Side-chain replacements in a minibinder directed at a lipoprotein

The site on this lipoprotein poses a mixed chemical problem: an exposed strand offers backbone hydrogen bonds, while the surrounding surface sets aliphatic and aromatic side chains among charged ones. A partner has to cover the nonpolar groups and still satisfy their polar neighbours.

Target sequence: MMRRLIVCSLAALLLTACQREAEQQLAELSGRMFVFNYRVATANYLVTLRRIGTLPEDGSVEAEFENPRGGDPLTIREKLFPRMDKISLASPPIECVRQDRPYAVTIRILDSNGTPLQTIETTVTSDVDQSVLPAKPLVVGPGYDPNPDVFKPDGSADYSPVADCPA

Starting minibinder, 83 residues: MTEREQRQAAAELVDIFPVFVNAELESRETGETRKVSYILLFTDDPDYPAPEVEPDEEELELFEAVWRLLFGEPRRAVPIPVR

Predicted structure:
């Protein structure tokens, strides 16, 4: 069939003639998690990589974390140092993590010019809903004083979780 | 509850720093993924019981990474596995 031969030849030419350079293997994923800090009512992604190749001089690592509230991803960038064996990437504080939903994370290792040398795409999934945290920190200020918005004069405490999370 | 009682309750929380970790770890040797869940209690109390089972290398890396997230530098942590 002439049409099939043309399609196969075109796809093969695209893959062999003009396709991407081989991606470097500089780091590999070692851990991916949500960290829920009950005392201060915060949650974060935390993703860790092991170095398996030579990191670029004056390079950086960039991570984009899916925002569980939706909208634009949360982005961080960290400098790479020549002797790093382990790379830890924490998101800004997040809200509305839902149990059993995979959240996307993209990690790029960049050279000194900002050129991506390696991209790692993964997901992070929680076994618990973020409603395990109260919405308000239990302590405030540098002295870690009880938060009066949580611990009421009548002896009750407001541990209610974040409201207004997307369905 | 009086202000003093509120301060006492919060002080007890400050002495133990519960952090819940829900993680997937990649085995260095096999490439297999395993799921782990911990309540990590960060305490300076030297009498707090040590875990019955020694953490493996991947678990120690996890605890170090969480510590750096929370405090900026590695410190010793006492993991309490979630059952």
């Amino acid at each position: 069939m002439m049409r099939r031969l043309i399609v196969c030849s075109l796809a093969a030419l695209l893959l062999t003639a003009c396709q991407r350079e081989a991606e470097q293997q500089l780091a590999e994923l070692s851990g991916r998690m949500f960290v829920f800090n009950y005392r201060v009512a915060t949650a974060n992604y935390l993703v860790t990589l092991r170095r398996i190749g030579t990191l670029p001089e004056d390079g950086s690592v960039e991570a984009e974390f899916e925002n569980p509230r939706g909208g634009d991803p949360l982005t961080i960038r960290e400098k790479l140092f020549p002797r790093m064996d382990k790379i830890s990437l924490a998101s800004p504080p997040i809200e509305c993590v839902r149990q059993d939903r995979p959240y996307a994370v993209t990690i790029r290792i960049l050279d000194s010019n900002g050129t991506p040398l390696q991209t790692i795409e993964t997901t992070v999934t929680s076994d618990v809903d973020q409603s395990v945290l109260p919405a308000k920190p239990l302590v405030v200020g540098p002295g870690y004083d009880p938060n009066p918005d949580v611990f009421k004069p009548d002896g009750s405490a407001d541990y209610s979780p974040v409201a207004d999370c997307p369905a | 509850m009086t202000e003093r009682e509120q301060r006492q309750a919060a002080a007890e929380l400050v002495d133990i720093f519960p952090v819940f970790v829900n993680a997937e770890l990649e085995s260095r040797e096999t490439g297999e993924t395993r799921k782990v869940s911990y309540i990590l209690l960060f305490t300076d109390d030297p009498d707090y019981p040590a875990p019955e089972v020694e953490p493996d290398e991947e678990e120690l890396e996890l605890f170090e990474a969480v510590w750096r997230l929370l405090f900026g530098e590695p410190r010793r942590a006492v993991p309490i596995p979630v059952r």

The binder pairs its first strand with the target strand running from Ser30 to Phe36 and lays its second helix across the target's sheet. Every structure and outcome here comes from prediction, and none has been measured. Each round modifies the current lead, initially the starting design, and is judged against it.

Round 1 combines R7K in the first helix with L25A in the first strand, and computed binding goes down sharply. Lys7 rests on target Pro146 as the arginine did. Leu25 only grazes target Ser30 and Gly31, but in the variant the adjacent binder Glu26 loses its packing against target Leu29 and its salt bridge to Arg32. The leucine may support this end of the strand, although the two replacements cannot be separated.

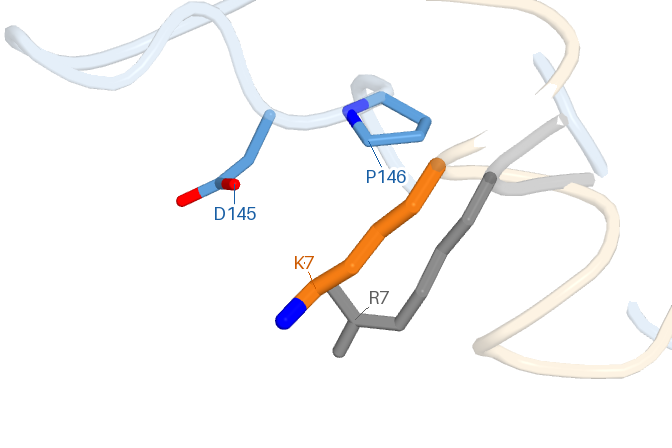
R7K beside target Asp145 and Pro146, with the old side chain in gray, the new one in orange and target residues in blue. Each close-up shows one of several predicted models, with close polar atoms joined by dashes; the text follows the consensus of the predictions, so the two can differ.

Round 2 makes L62W in the second helix, and predicted binding is reduced. Both side chains lie against target Met33, and the variant even adds packing elsewhere, so the contacts do not explain the decline. The rigid indole may be too bulky for this position.

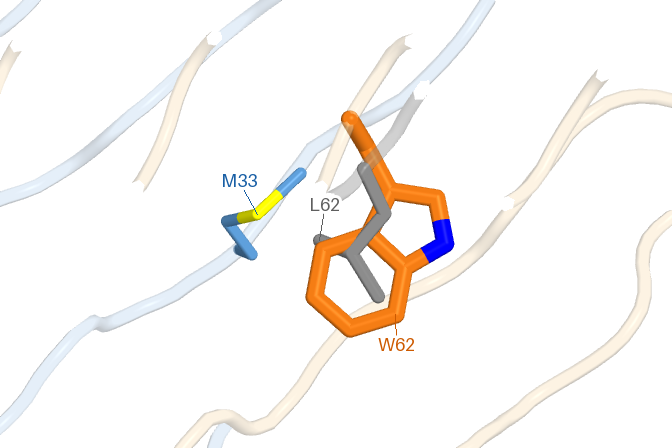
L62W next to target Met33.

With Q6L in the first helix, round 3 leaves predicted binding essentially unchanged. Gln6 brushes target Pro146 and Phe151, whereas the leucine settles against target Tyr38. An aliphatic group suits an aromatic surface, but here it brings no evident benefit and is not kept.

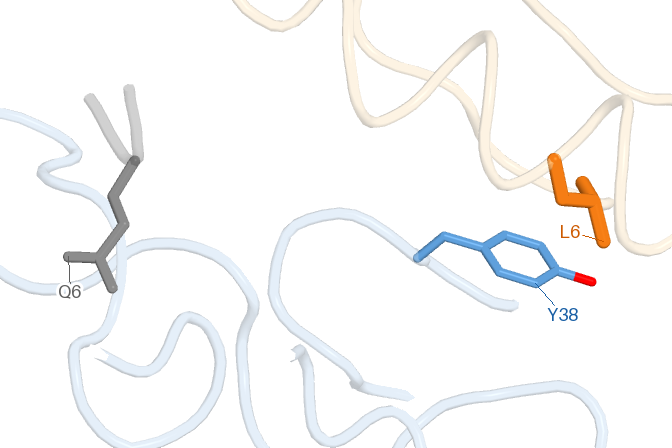
Q6L near target Tyr38, with the old binder superimposed on the new pose.

Round 4 pairs K35E in the second strand with A65M in the second helix, and the modelled interface deteriorates severely. Lys35 forms a salt bridge with target Asp127, and glutamate puts a like charge there instead. Met65 reaches target Thr48 and Lys86, where alanine only skimmed the sheet, while binder Glu26 loses its salt bridge to target Arg32. Charge repulsion is a plausible cause, but the methionine may share responsibility.

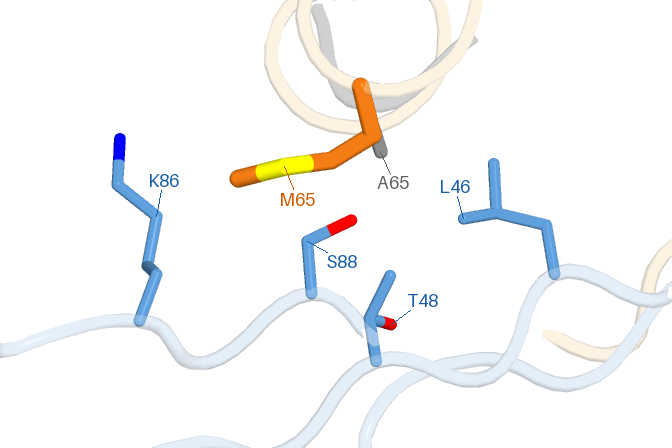
A65M among target Leu46, Thr48, Lys86 and Ser88.

In round 5, F20L in the first strand and E58D in the second helix leave computed binding about level. Leu20 preserves the backbone hydrogen bond and packing with target Phe36 and also meets Val128. Asp58 forms a salt bridge with target Arg50, which the glutamate hardly reached. These additions yield no net advantage, and the starting design remains the current lead.

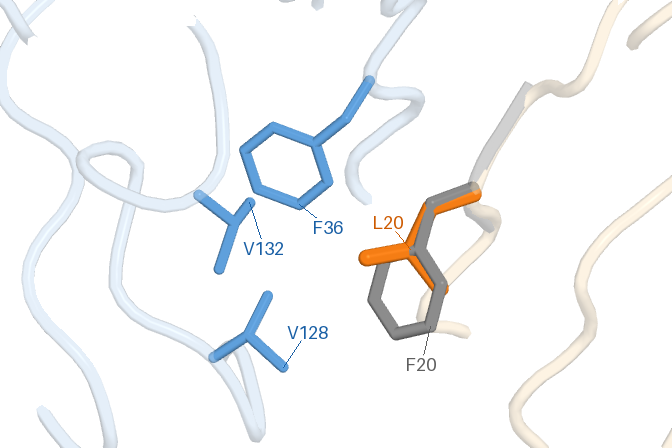
F20L with target Phe36, Val128 and Val132.

Round 6 introduces N22S in the first strand, and predicted binding is improved. Serine retains the backbone pairing with target Phe34, the packing against Ser126 and the hydrogen bonds to the backbone and side chain of Asp127, giving up only the asparagine's packing against that aspartate. Binder Pro18 now meets target Tyr38, and binder Lys35 hydrogen-bonds to the backbone of target Thr125. A shorter polar group may satisfy this target loop with less crowding. N22S is carried forward.

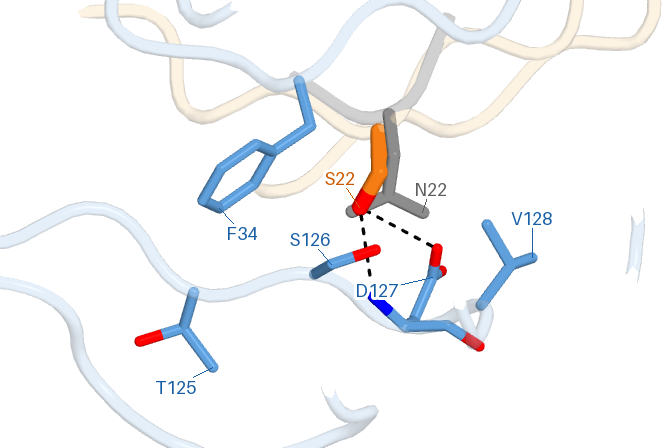
N22S with target Phe34 and the loop from Thr125 to Val128.

Round 7 adds R7L in the first helix and F20Y in the first strand, and computed binding goes up substantially. Arg7 has only a glancing contact with target Pro146 in the current lead, whereas Leu7 nestles against target Tyr38 and Val132, a nonpolar surface well matched to leucine. Tyr20 keeps its hold on target Phe36, trades packing against Tyr38 and Val132 for Asp127 and Val128, and hydrogen-bonds to Asp127.

The first helix appears to shift. Binder Glu3 engages target Val128 and binder Arg4 engages target Ser131 and Val132, while packing against target Pro146 and Leu138 is lost. This round alone cannot divide the credit, and both replacements join N22S in the current lead.

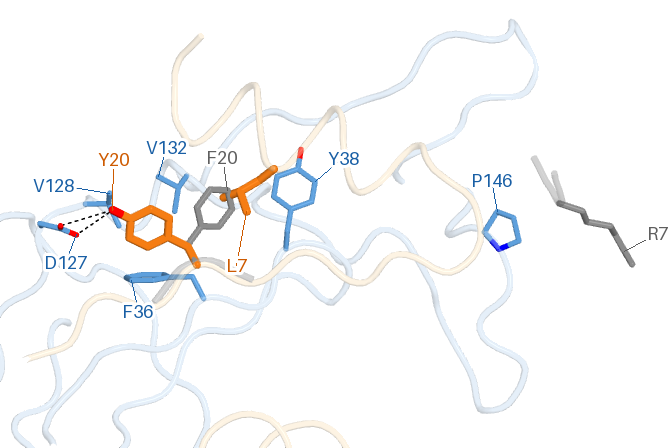
F20Y and R7L with target Phe36, Tyr38, Asp127, Val128, Val132 and Pro146.

The round 8 variant, with Q8F in the first helix, is expected to be a weaker binder. Phenylalanine keeps the glutamine's contacts with target Tyr38 and Tyr159 and adds Pro134. However, binder Glu3, Leu7 and Ala11 lose their packing against target Val128, Val132 and Tyr38, respectively. The ring probably finds room at the expense of the rest of the helix.

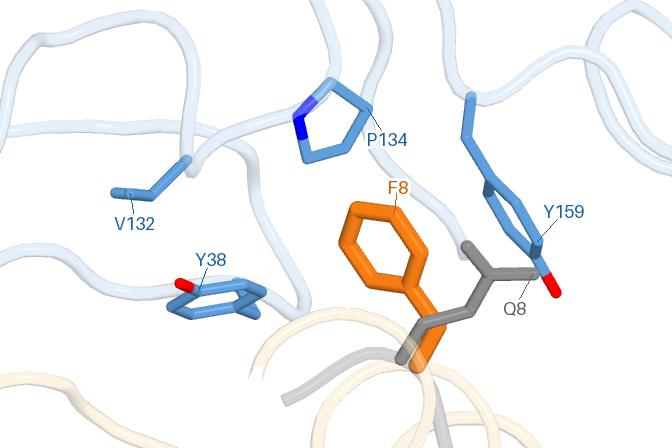
Q8F among target Tyr38, Val132, Pro134 and Tyr159.

Round 9 couples the reversion Y20F with L69F in the second helix, and the modelled interface holds steady. Without the hydroxyl, position 20 loses its hydrogen bond to target Asp127. Binder Ser22 also loses its bond to that side chain, but binder Lys35 gains a salt bridge to it, which may compensate. Phe69 covers target Asn44, Leu46 and Ala90 as leucine did, though no longer Val35. Neither replacement is retained.

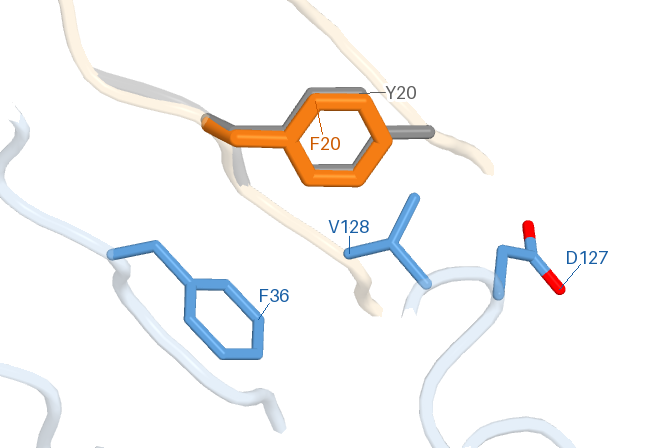
Y20F beside target Phe36, Asp127 and Val128.

Round 10 places E3V near the start of the first helix, with no appreciable change in predicted binding. Valine and glutamate both lean on target Val128, which suggests that this contact needs some hydrocarbon but no particular charge. The current lead keeps Glu3.

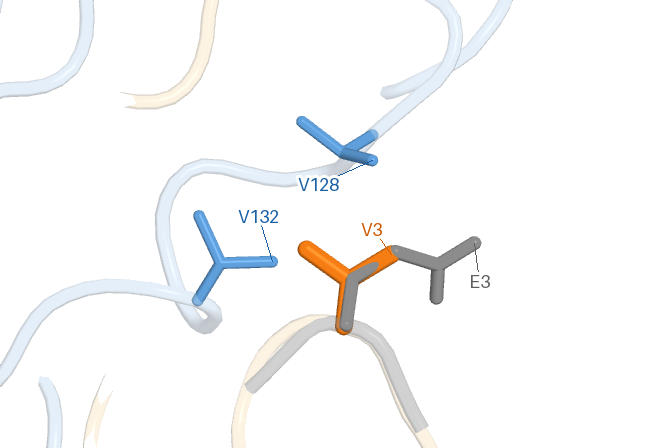
E3V near target Val128 and Val132.

After L62M in the second helix in round 11, computed binding stays about the same. Methionine takes over the leucine's contact with target Met33, and no other contact changes. A flexible nonpolar chain of similar volume seems an adequate substitute, but Leu62 stays.

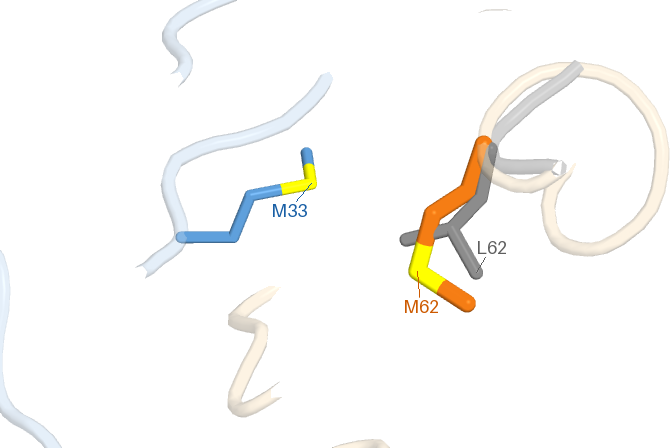
L62M next to target Met33.

Round 12 brings together A11G in the first helix and L62I in the second, and predicted binding is greatly reduced. Ala11 sits against target Tyr38 and hydrogen-bonds through its backbone to Arg39, whereas glycine makes no lasting contact. Ile62 still meets target Met33, but binder Leu69 and Leu70 lose their packing against target Ala90 and Val35, respectively. Glycine removes a methyl group and tends to loosen helices, and beta-branched isoleucine may unseat the second helix, so either could contribute.

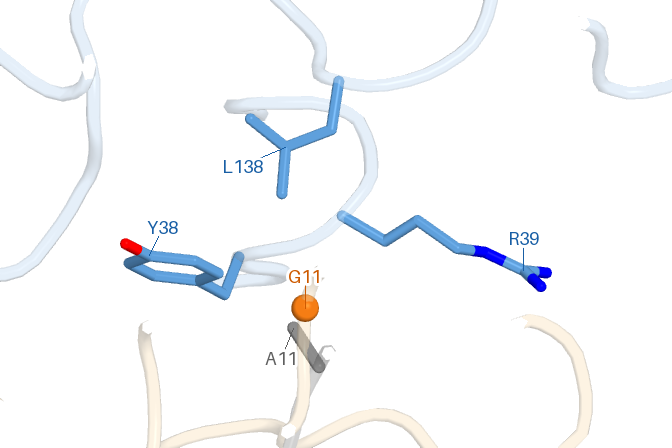
A11G with target Tyr38, Arg39 and Leu138.

In round 13, Y20F accompanies A77V in the third strand, and predicted binding is effectively unchanged. Position 77 has no persistent target contact with either side chain. Phe20 stays on target Phe36 and Val128, and the hydrogen bonds from binder positions 20 and 22 to the side chain of target Asp127 again give way to a salt bridge from binder Lys35. The hydroxyl thus looks dispensable, which points indirectly to Leu7 as the larger contributor in round 7. The current lead stands.

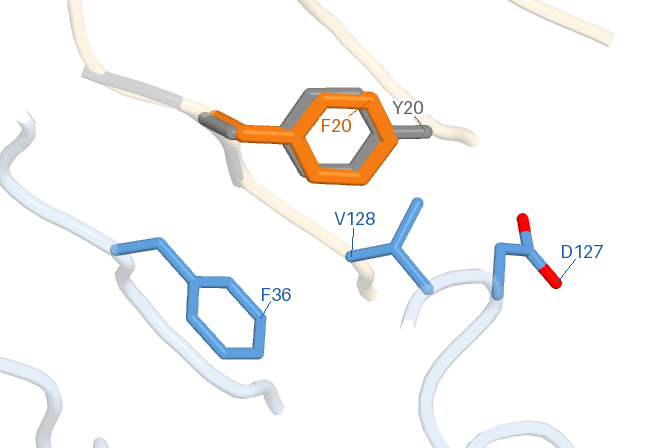
Y20F shown with target Phe36, Asp127 and Val128.

Round 14 puts V21Y in the middle of the first strand, and computed binding goes down steeply. Valine fits against target Met33, while tyrosine lies on Val35 instead. Binder Leu70 loses its own contact with target Val35, and binder Leu69 leaves target Ala90. The large ring probably intrudes where the second helix meets the target sheet.

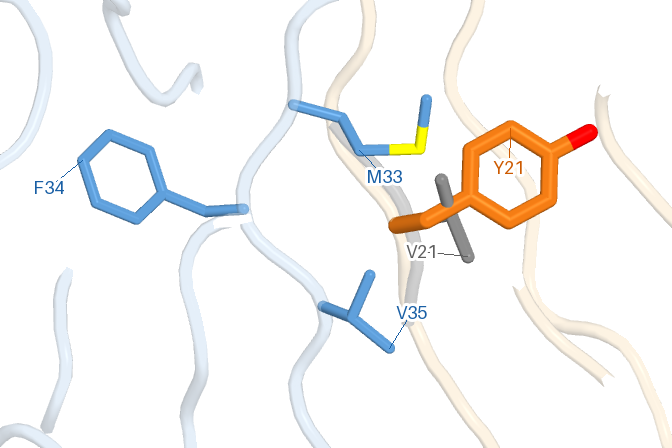
V21Y alongside target Met33, Phe34 and Val35.

With E61D in the second helix, the modelled interface deteriorates in round 15. Both acids touch target Lys86 and form a salt bridge with it, so the local contacts offer no explanation. Binder Leu70 does lose its packing against target Val35, hinting that the helix moves to keep the shorter side chain paired.

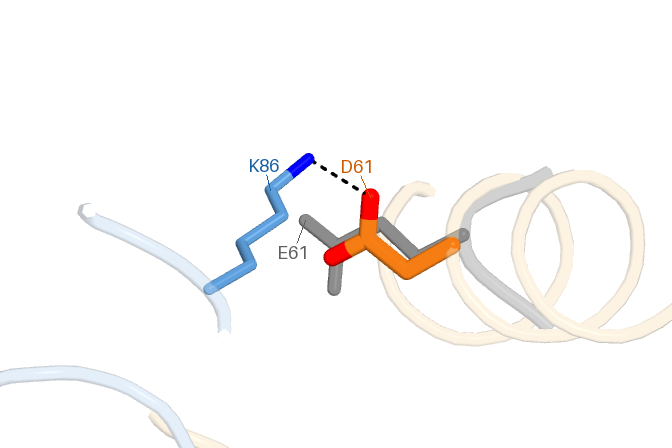
E61D next to target Lys86.

Round 16 makes R4T and A10Q, both in the first helix, and the result is expected to be a weaker binder. Arg4 lies along target Val132 and hydrogen-bonds to the backbones of Ser131, Leu133 and Tyr159, whereas threonine scarcely reaches the surface. Ala10 has only a marginal contact with target Arg39 and Gln10 has no stable one, while binder Ala11 loses its hydrogen bond to that arginine. Losing the long reach and hydrogen-bond donors of Arg4 is the likelier cause, though it is not tested alone.

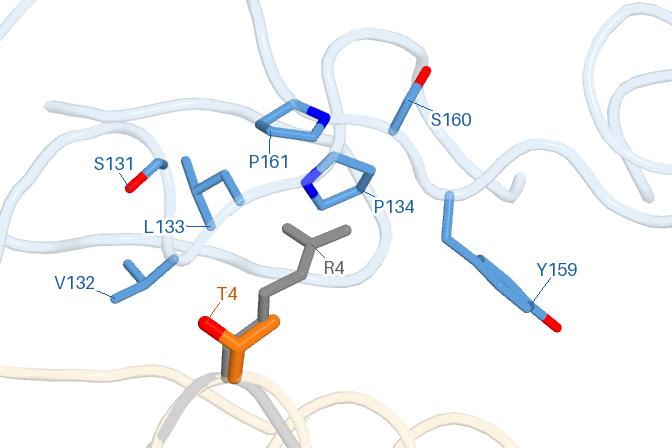
R4T with target Ser131 to Pro134 and Tyr159 to Pro161.

Round 17 tests L7W in the first helix, and predicted binding is reduced. Leucine spans target Tyr38 and Val132, but tryptophan retains only Tyr38. Binder Glu3 leaves target Val128, and binder Arg4 loses its packing against target Val132 and its hydrogen bond to Tyr159. Much as in round 8, an aromatic ring seems to lift the start of the helix away.

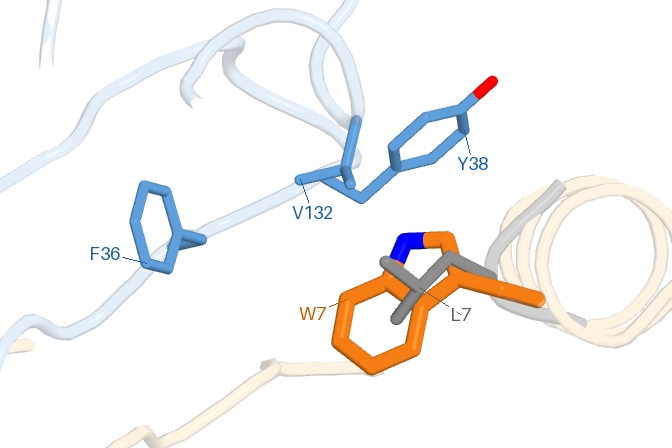
L7W among target Phe36, Tyr38 and Val132.

The best design overall is the round 7 variant, carrying R7L, F20Y and N22S. Its interface is modelled with confidence, and its predicted binding is much improved over the starting design.

Final sequence: MTEREQLQAAAELVDIFPVYVSAELESRETGETRKVSYILLFTDDPDYPAPEVEPDEEELELFEAVWRLLFGEPRRAVPIPVR

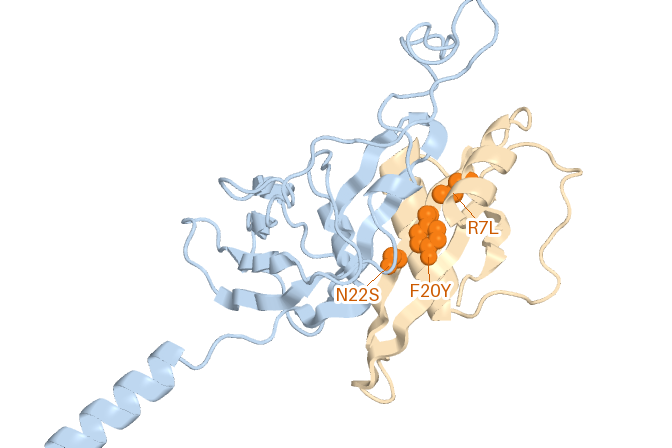
The whole final complex, with the target in pale blue, the binder in pale orange and the side chains that differ from the start as orange spheres.

The predictions favor a binder whose first strand pairs with the target backbone through positions 18, 20, 22, 24 and 26. Binder position 20 suits a sizeable hydrophobic group against target Phe36, with tyrosine and phenylalanine apparently comparable. Position 21 favors compact valine against target Met33, and position 22 favors serine over asparagine. Near target Asp127, hydrogen-bond donors or a lysine fit well, and an acid is probably best avoided.

In the binder's first helix, the models favor leucine at position 7 across target Tyr38 and Val132, and glutamine over phenylalanine at 8. Paired replacements also support, less directly, arginine at 4 and alanine at 11. The second helix does best with leucine or methionine at 62 and a full-length glutamate at 61 facing target Lys86, while its leucines at 69 and 70 cover the sheet around target Val35. The main things to avoid are bulky aromatics at binder positions 7, 8, 21 and 62 and, probably, glycine at 11. A larger side chain can add a contact of its own and still lower computed binding, apparently by disturbing the fit of its neighbours.